# Reviewing a minibinder against a Plesiomonas surface-adhesin E family protein

The target was a surface-adhesin E family protein from Plesiomonas, or possibly one domain of it. Its site lay mostly on β-strands, with hydrophobic side chains bordered by polar residues and loops.

Target sequence: MSVFTLLTLMVSISAQAAEETWKPLGSTADGQVYVDTMTATTDDQGITHAQVRLDYVSPTEIGTLLLVGQQSQVRLDCAQKQSATDRISVTQQDGKRFIMASYEAAPFEQIPAGSANALLMSELCSRAM

Starting minibinder, 77 residues: MIYTLVELPDGKKVLMSDRPEKINGKEYLPLILPDEDGNAVLEAYLDKEEKKVYVYENGKKYVYEEDDLKPLKPLYF

Structure prediction before any mutation:
Amino acid sequence: MSVFTLLTLMVSISAQAAEETWKPLGSTADGQVYVDTMTATTDDQGITHAQVRLDYVSPTEIGTLLLVGQQSQVRLDCAQKQSATDRISVTQQDGKRFIMASYEAAPFEQIPAGSANALLMSELCSRAM
Amino acid sequence: MIYTLVELPDGKKVLMSDRPEKINGKEYLPLILPDEDGNAVLEAYLDKEEKKVYVYENGKKYVYEEDDLKPLKPLYF
Repeated sequence: MSVFTLLTLMVSISAQAAEETWKPLGSTADGQVYVDTMTATTDDQGITHAQVRLDYVSPTEIGTLLLVGQQSQVRLDCAQKQSATDRISVTQQDGKRFIMASYEAAPFEQIPAGSANALLMSELCSRAM
Repeated sequence: MIYTLVELPDGKKVLMSDRPEKINGKEYLPLILPDEDGNAVLEAYLDKEEKKVYVYENGKKYVYEEDDLKPLKPLYF
């Protein structure tokens, strides 16, 4: 058995794991919500960092473009039940993603009921609550 | 964080941020579109104190009332 054969199997396994990172969290009025479980972490200050994706139930027309989803980089303060959104991208109908906004440290805000971040908090903060 | 999808008086649909940005020391709400390269382009801005909307078109600046914007739906981030 060659070393190349074993390395090929390991690479295939790694690629498969990366393709299945999004865990469904349920839906909002706007669509289906997912969290990236591969990159979600909690820092030493107790703030949870995650990427959340929302796939729209209906495309959103803006200018001449049709947007089918959004993705956000979010920080959760589970103790205060607040979130901060530091990076926002949207997904066009052809699959291209565009960065709409990027902040170094967005302020924490109350999490709206029925929102994607409310589902994210319910998933990632349930162990601490 | 909220972006509101709004319709400008010319019928163009843009995203209005709920986070103010400063232009010459004054705070405004930006109204943006993504361009073909994936950058946010400032199409207009709203002065909440004066209730005026300033729209750029072909190097000219046009002034409308805030009430001339047609809010269509919120997008929550």

All structures and binding outcomes here were predicted in silico, and none was measured. In each round, a script applied mutations to the running best, initially the starting binder.

## Round 1: p.Leu5Arg + p.Arg19Ala + p.Gly38Tyr

This combination amounted to a large downgrade to predicted binding. No reliable pose emerged. Binder Leu5 had rested on target Ile62, while binder Arg19 had lain against target Tyr103 and Pro107 and formed a salt bridge with Glu109. Adding charge at a hydrophobic contact and deleting an ion pair could both have hurt.

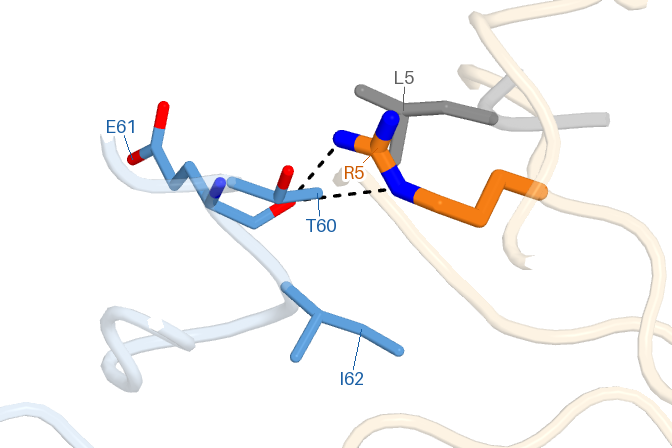
The p.Leu5Arg mutation, old side chain gray and new orange, with target Thr60, Glu61 and Ile62 in blue. Dashes in these pictures mark polar contacts in a single prediction; some don't hold up in repeat predictions, and the text doesn't count them.

## Round 2: p.Lys13Tyr + p.Asp35Glu + p.Leu75Val

The binder bearing these mutations was predicted to underperform the running best. Binder Lys13 had made a salt bridge with target Glu61 and a backbone hydrogen bond with target Gly63; the uncharged tyrosine merely leaned on that glycine. Binder Val75 reached target Ile62, but the pose shifted and hydrogen bonds to target Thr60 and Glu109 disappeared, perhaps outweighing that gain.

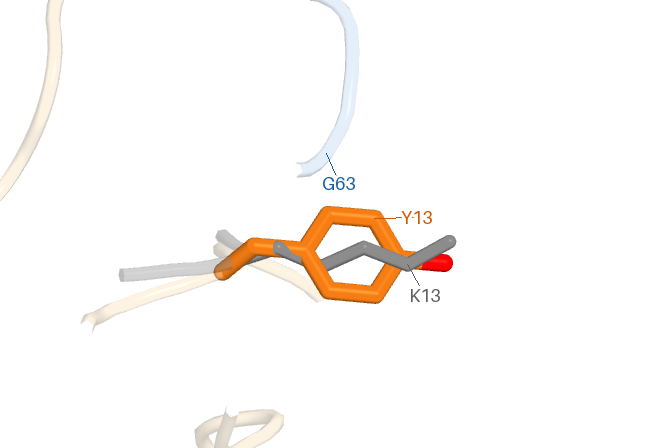
The p.Lys13Tyr mutation beside target Gly63, with the old binder laid onto the new pose.

## Round 3: p.Met1Thr + p.Arg19Trp + p.Phe77His

In simulations of the complex, this variant bound far less favorably than the running best. It could not be placed confidently. Binder Met1 and Phe77 had both covered target Ile88, which their more polar replacements probably suited less well. Tryptophan also lacked the charge to pair with target Glu109.

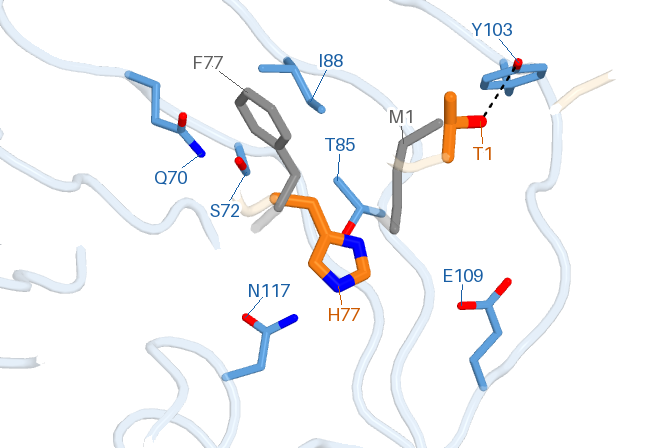
Mutations p.Phe77His + p.Met1Thr with target Gln70, Ile88, Tyr103 and Glu109.

## Round 4: p.Glu7Lys + p.Lys13Val + p.Leu33Met

This set counted as an upgrade to predicted binding and became the running best. Binder residue 13 traded its polar bonds with target Glu61 and Gly63 for packing against Ile62, a natural partner for the hydrophobic, strand-favoring valine. Binder Met33 still touched target Ile62, binder Leu5 gained target Thr60, and binder Lys7 made no lasting contact. Better hydrophobic packing was a plausible cause, though no mutation was tested alone.

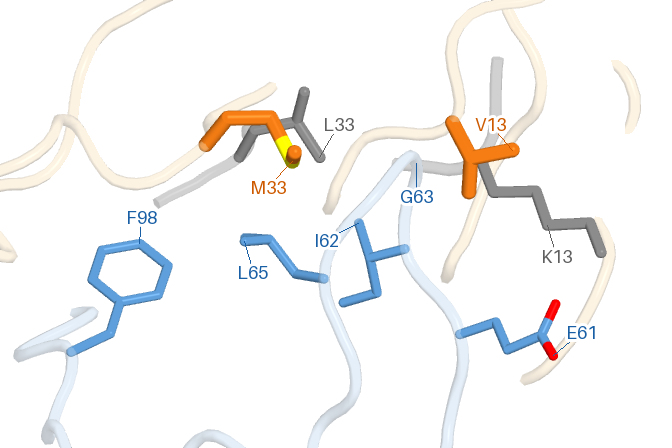
Mutations p.Lys13Val + p.Leu33Met with target Glu61, Ile62, Gly63, Leu65 and Phe98.

## Round 5: p.Val13Phe + p.Met16Leu + p.Met33Leu

The binder carrying these changes fell short of the running best in the predictions. Its bulkier Phe13 spanned target Ile62 and Gly63, but its Leu33 lost hold of target Ile62 and its Leu5 left target Thr60. Binder residue 16 stayed off the interface. The added ring apparently did not offset the lost packing.

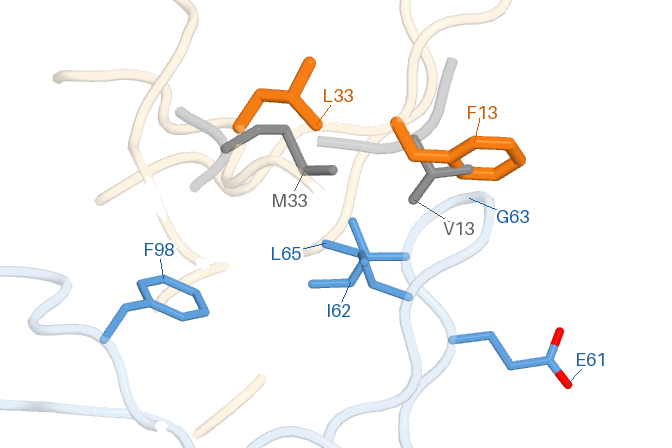
Mutations p.Val13Phe + p.Met33Leu with target Glu61, Ile62, Gly63, Leu65 and Phe98.

## Round 6: p.Tyr3Phe + p.Leu15Lys + p.Lys73His

When modelled with the target, this variant bound much less favorably than the running best. Its placement was uncertain. Binder Leu15 had bridged target Ile62 and Met100, where burying lysine would probably be costly. The other mutations put at risk binder Tyr3's packing on target Ile88 and Met100, and binder Lys73's hydrogen bond to target Thr60.

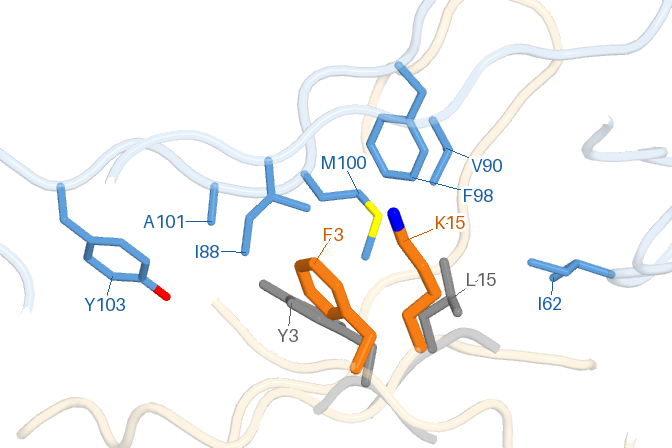
Mutations p.Tyr3Phe + p.Leu15Lys laid onto the earlier pose, with target Ile62, Ile88 and Met100.

## Round 7: p.Leu15Ile + p.Asn39Val + p.Phe77Glu

These mutations were a major setback for predicted binding. No dependable complex resulted. Binder Phe77 had nestled against target Gln70, Ile88, Val90 and Met100, a largely nonpolar surface ill suited to glutamate. Altered branching at binder residue 15 may have added to the damage.

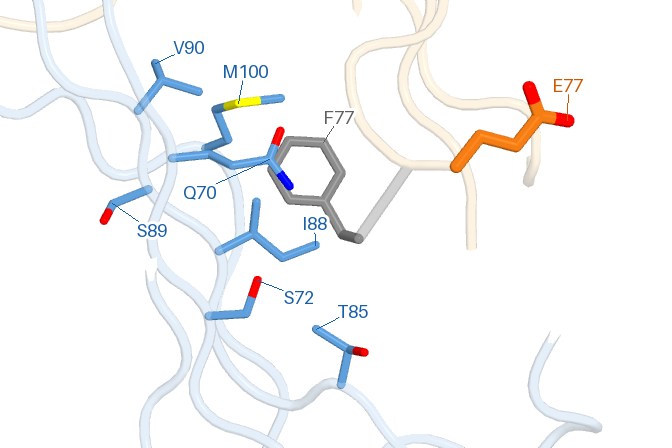
The p.Phe77Glu mutation laid onto the earlier pose, with target Gln70, Ile88, Val90 and Met100.

## Round 8: p.Leu5Arg + p.Met33Arg + p.Phe77Leu

The binder bearing this trio was predicted to trail the running best by a wide margin. Its Arg5 still touched target Ile62, but its Arg33 did not. Binder Leu77 met target Gln70 and Ser72 while losing Ile88, Val90 and Met100, suggesting that hydrophobicity alone could not replace the ring. The shifted pose gained backbone hydrogen bonds to target Met100 and Ser102, but binder Met1 lost its former contacts.

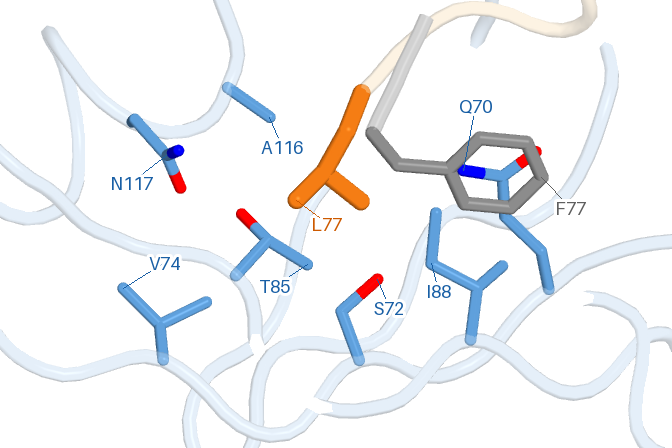
The p.Phe77Leu mutation with target Gln70, Ser72, Thr85 and Ile88.

## Round 9: p.Leu5Phe + p.Arg19Met + p.Leu75Phe

In simulations, this variant bound far more weakly than the running best. It found no convincing pose. Phenylalanine may have crowded binder Leu5's place against target Thr60 and Ile62, while methionine removed binder Arg19's charge beside target Tyr103. Binder Leu75 had only grazed the target.

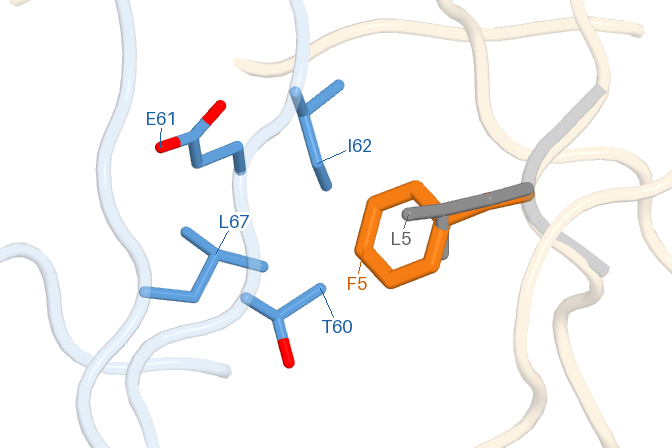
The p.Leu5Phe mutation laid onto the earlier pose, with target Thr60, Glu61, Ile62 and Leu67.

## Round 10: p.Arg19Lys + p.Asn39Ser + p.Ala40Gly

This combination represented a steep downgrade to computed binding. Without a trustworthy pose, the cause remained unclear. Lysine lacked the flat guanidinium group that may have suited target Tyr103, and glycine removed the methyl group of binder Ala40, which had touched target Phe98.

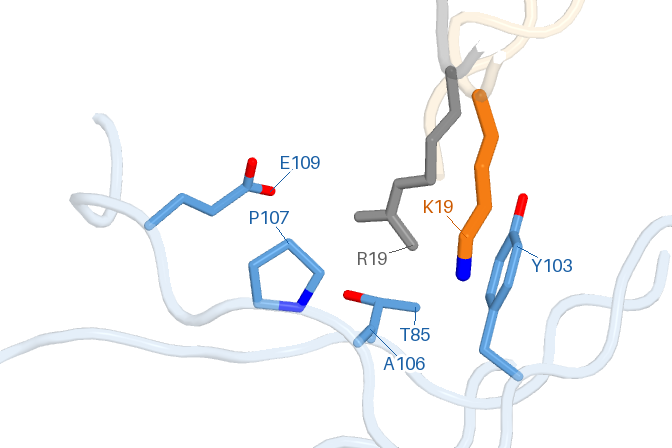
The p.Arg19Lys mutation laid onto the earlier pose, with target Tyr103, Pro107 and Glu109.

## Round 11: p.Tyr3Val + p.Ala40Met + p.Phe77Ser

The binder with these mutations greatly underperformed the running best in the predictions. Its position on the target was unresolved. Binder Tyr3 and Phe77 had jointly covered target Ile88 and Met100, and two small replacements probably could not fill that space. Methionine meanwhile added bulk where binder Ala40 had met target Phe98.

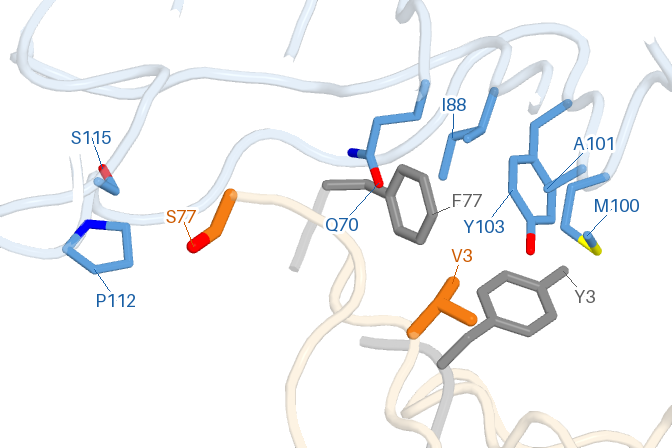
Mutations p.Phe77Ser + p.Tyr3Val with target Gln70, Ile88, Met100 and Tyr103.

## Round 12: p.Val13Lys + p.Met33Leu + p.Leu75Ile

In the modelled complex, this variant bound far less favorably than the running best. Binder Lys13 recovered its bonds to target Glu61 and Gly63, but binder Leu5 lost target Thr60 and binder Ile32 lost target Met100. Binder Leu33 still met target Ile62, and binder Ile75 remained peripheral. As in round 4, the salt bridge seemed less valuable than the packing.

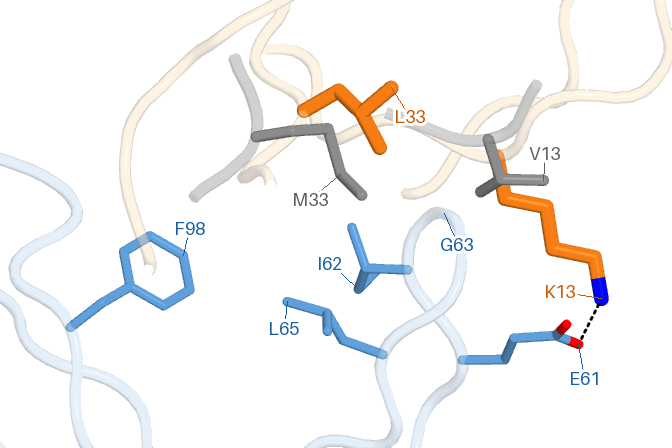
Mutations p.Val13Lys + p.Met33Leu with target Glu61, Ile62, Gly63, Leu65 and Phe98.

## Round 13: p.Leu5Lys + p.Leu15Tyr + p.Glu36His

This set meant a large loss in predicted binding. No credible pose was found. Both binder leucines had touched target Ile62, which probably accommodated a charge and a larger, more polar ring poorly. Binder Glu36 had only brushed target Lys96.

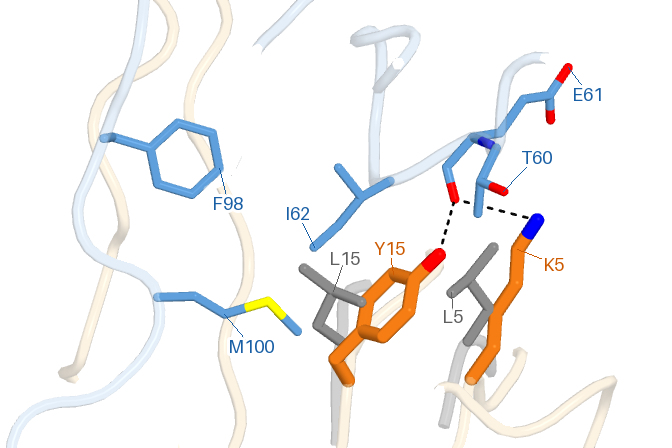
Mutations p.Leu15Tyr + p.Leu5Lys with target Thr60, Ile62, Phe98 and Met100.

## Round 14: p.Met16Leu + p.Met33Leu + p.Pro34Ile

The binder bearing these mutations was predicted to far outperform the running best, and replaced it. Binder Pro34 had rested on target Leu65 and Phe98; the isoleucine instead formed a backbone-to-backbone hydrogen bond with target Ile99. Proline lacks an amide hydrogen, so its removal plausibly allowed strand pairing.

The pose shifted, and binder residue 33 moved from target Ile62 to Val90 and Met100. Binder Val13 and Glu21 gained hydrogen bonds to target Gly63 and Tyr103, respectively, although some packing was lost, including binder Met1's on target Ile88. Binder Leu16 made no steady contact. Both leucine mutations had appeared in the unsuccessful round 5, pointing toward p.Pro34Ile, though p.Val13Phe confounded that comparison.

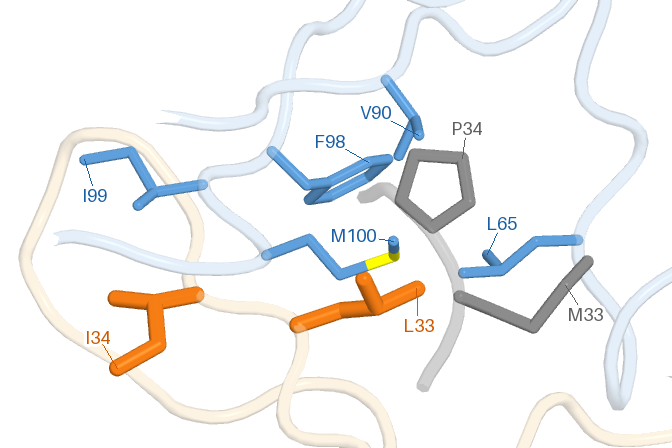
Mutations p.Met33Leu + p.Pro34Ile with target Val90, Phe98, Ile99 and Met100, the old binder laid onto the new pose.

## Round 15: p.Leu15Phe + p.Asp35Trp + p.Tyr76Asn

In simulations, this variant bound much less favorably than the new running best. It could not be positioned reliably. Larger rings may have crowded target Ile62 and Met100 at binder residue 15, and target Phe98 at binder residue 35. Asparagine offered less surface than binder Tyr76 had to target Pro112 and Ser115.

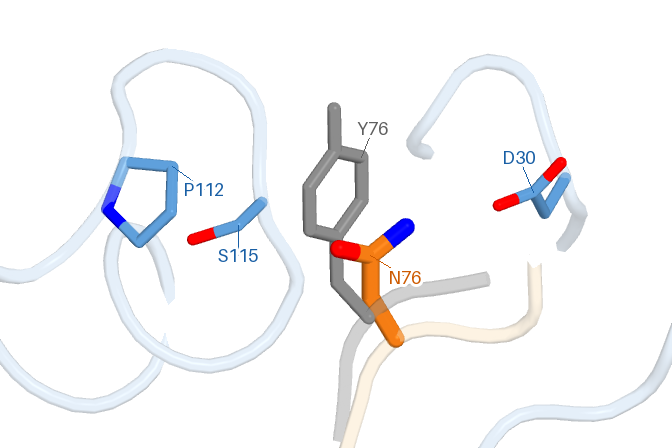
The p.Tyr76Asn mutation with target Asp30, Pro112 and Ser115.

## Round 16: p.Leu5Arg + p.Asp35Lys + p.Glu57Lys

These changes were a severe downgrade to expected binding. The pose became uncertain. Binder Glu57 had hydrogen-bonded to target Thr64, including its backbone, an acceptor role that lysine could not fill. New positive charges may also have disturbed binder Leu5's contact with target Thr60 and binder Asp35's with target Phe98.

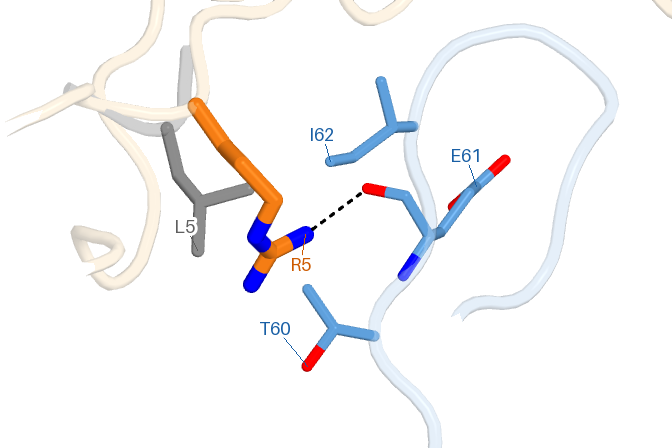
The p.Leu5Arg mutation with target Thr60, Glu61 and Ile62.

## Round 17: p.Tyr3Ile + p.Ile34Leu + p.Phe77Asn

The binder carrying this set was computed to underperform the running best. Its Ile3 still met target Met100, and its Leu34 kept the backbone bond to target Ile99. Binder Asn77, however, only skimmed target Pro112 and Ser115, giving up packing on Gln70, Ile88 and Met100 and hydrogen bonds to Thr85 and Asn117. That seemed the likeliest cost, perhaps softened by new packing on target Tyr56 and Ile62.

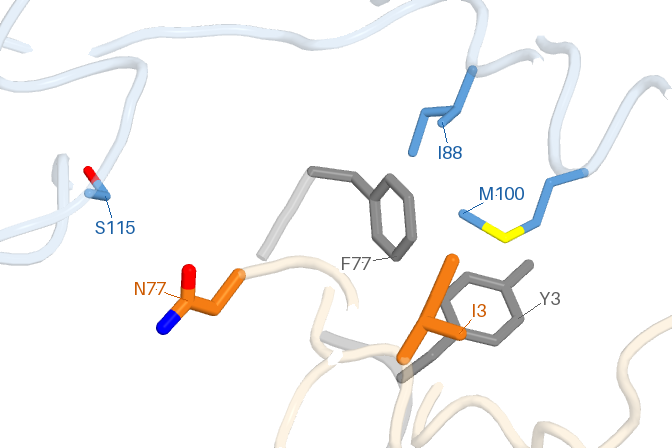
Mutations p.Phe77Asn + p.Tyr3Ile with target Ile88, Met100 and Ser115, the old binder laid onto the new pose.

## Round 18: p.Lys12Ile + p.Glu21Val + p.Phe77Tyr

Modelled with the target, this variant bound far less favorably than the running best. Binder Tyr77 left phenylalanine's site for target Pro112, possibly because its hydroxyl was hard to bury. Binder Val21 could not keep glutamate's hydrogen bond to target Tyr103, and binder Tyr76 lost its bond to target Gln70. Binder residue 12 stayed marginal.

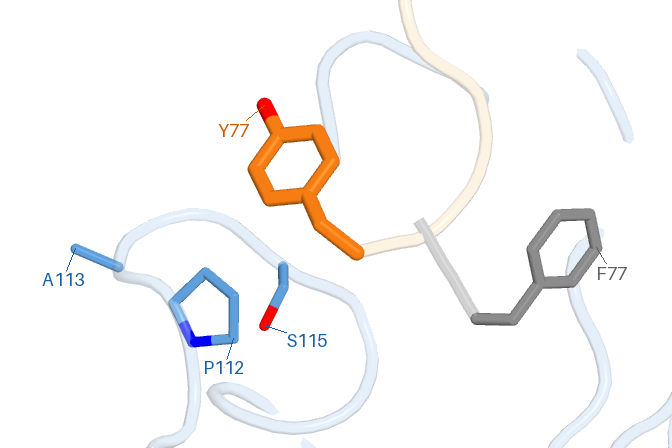
The p.Phe77Tyr mutation with target Pro112, Ala113 and Ser115, the old binder laid onto the new pose.

## Round 19: p.Ile34Arg + p.Asp35Asn + p.Val41Ile

This combination was roughly neutral for predicted binding and was not carried forward. Binder Arg34 preserved the backbone bond to target Ile99, suggesting that the main chain mattered more there than the side chain. Binder Asn35 and Ile41 stayed against target Phe98, with the isoleucine also reaching target Leu65.

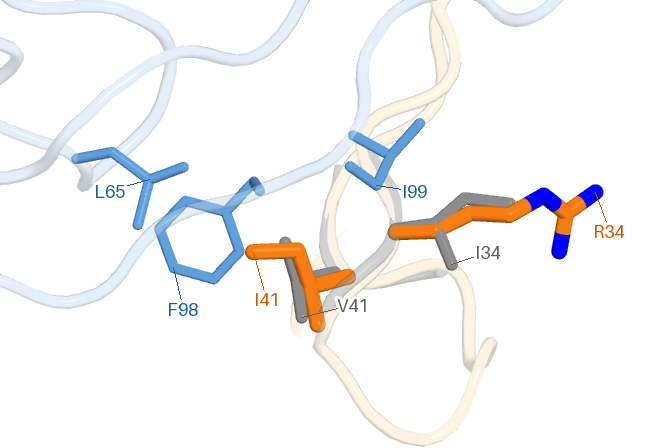
Mutations p.Ile34Arg + p.Val41Ile with target Leu65, Phe98 and Ile99.

## The final design: p.Glu7Lys + p.Lys13Val + p.Met16Leu + p.Pro34Ile

The round 14 binder was the best overall, with a confidently modelled interface and far better predicted binding than the start. Its residue 33 had returned to leucine.

Final sequence: MIYTLVKLPDGKVVLLSDRPEKINGKEYLPLILIDEDGNAVLEAYLDKEEKKVYVYENGKKYVYEEDDLKPLKPLYF

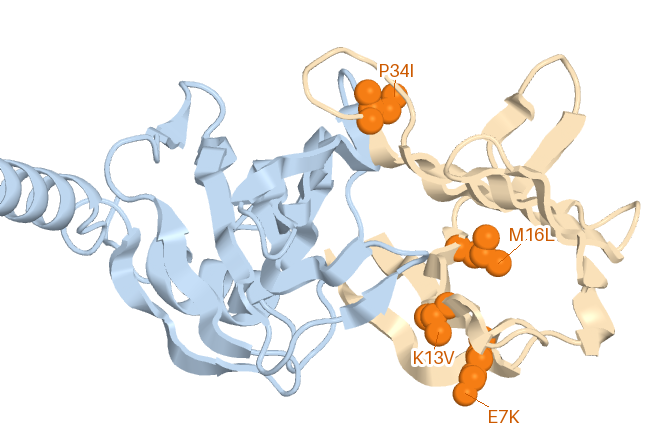
The final complex, target pale blue and binder pale orange, with side chains that differ from the start as orange spheres.

## What this target wanted from a binder

The predictions favored hydrophobic cover at the center: binder Leu15 on target Ile62 and Met100, binder Leu33 on target Val90 and Met100, and binder Phe77 on target Gln70, Ile88 and Met100. They also favored backbone pairing, from a compact binder Val13 to target Gly63 and from binder residue 34 to target Ile99. Isoleucine, leucine and arginine all made the latter bond, whereas proline did not.

Around that center, the favored binder set Leu5 against target Thr60 and its Tyr76 against target Pro112. Its charged Arg19, Glu21, Glu57 and Lys73 met target Glu109, Tyr103, Thr64 and Asp30, respectively.

Because mutations always came in groups, single-position preferences remained inferences. Within that limit, the predictions argued against replacing binder Leu15, Arg19 or Phe77, even conservatively, against positive charge or aromatic bulk at binder positions 5 and 13, and against reversing the charge of binder Glu57.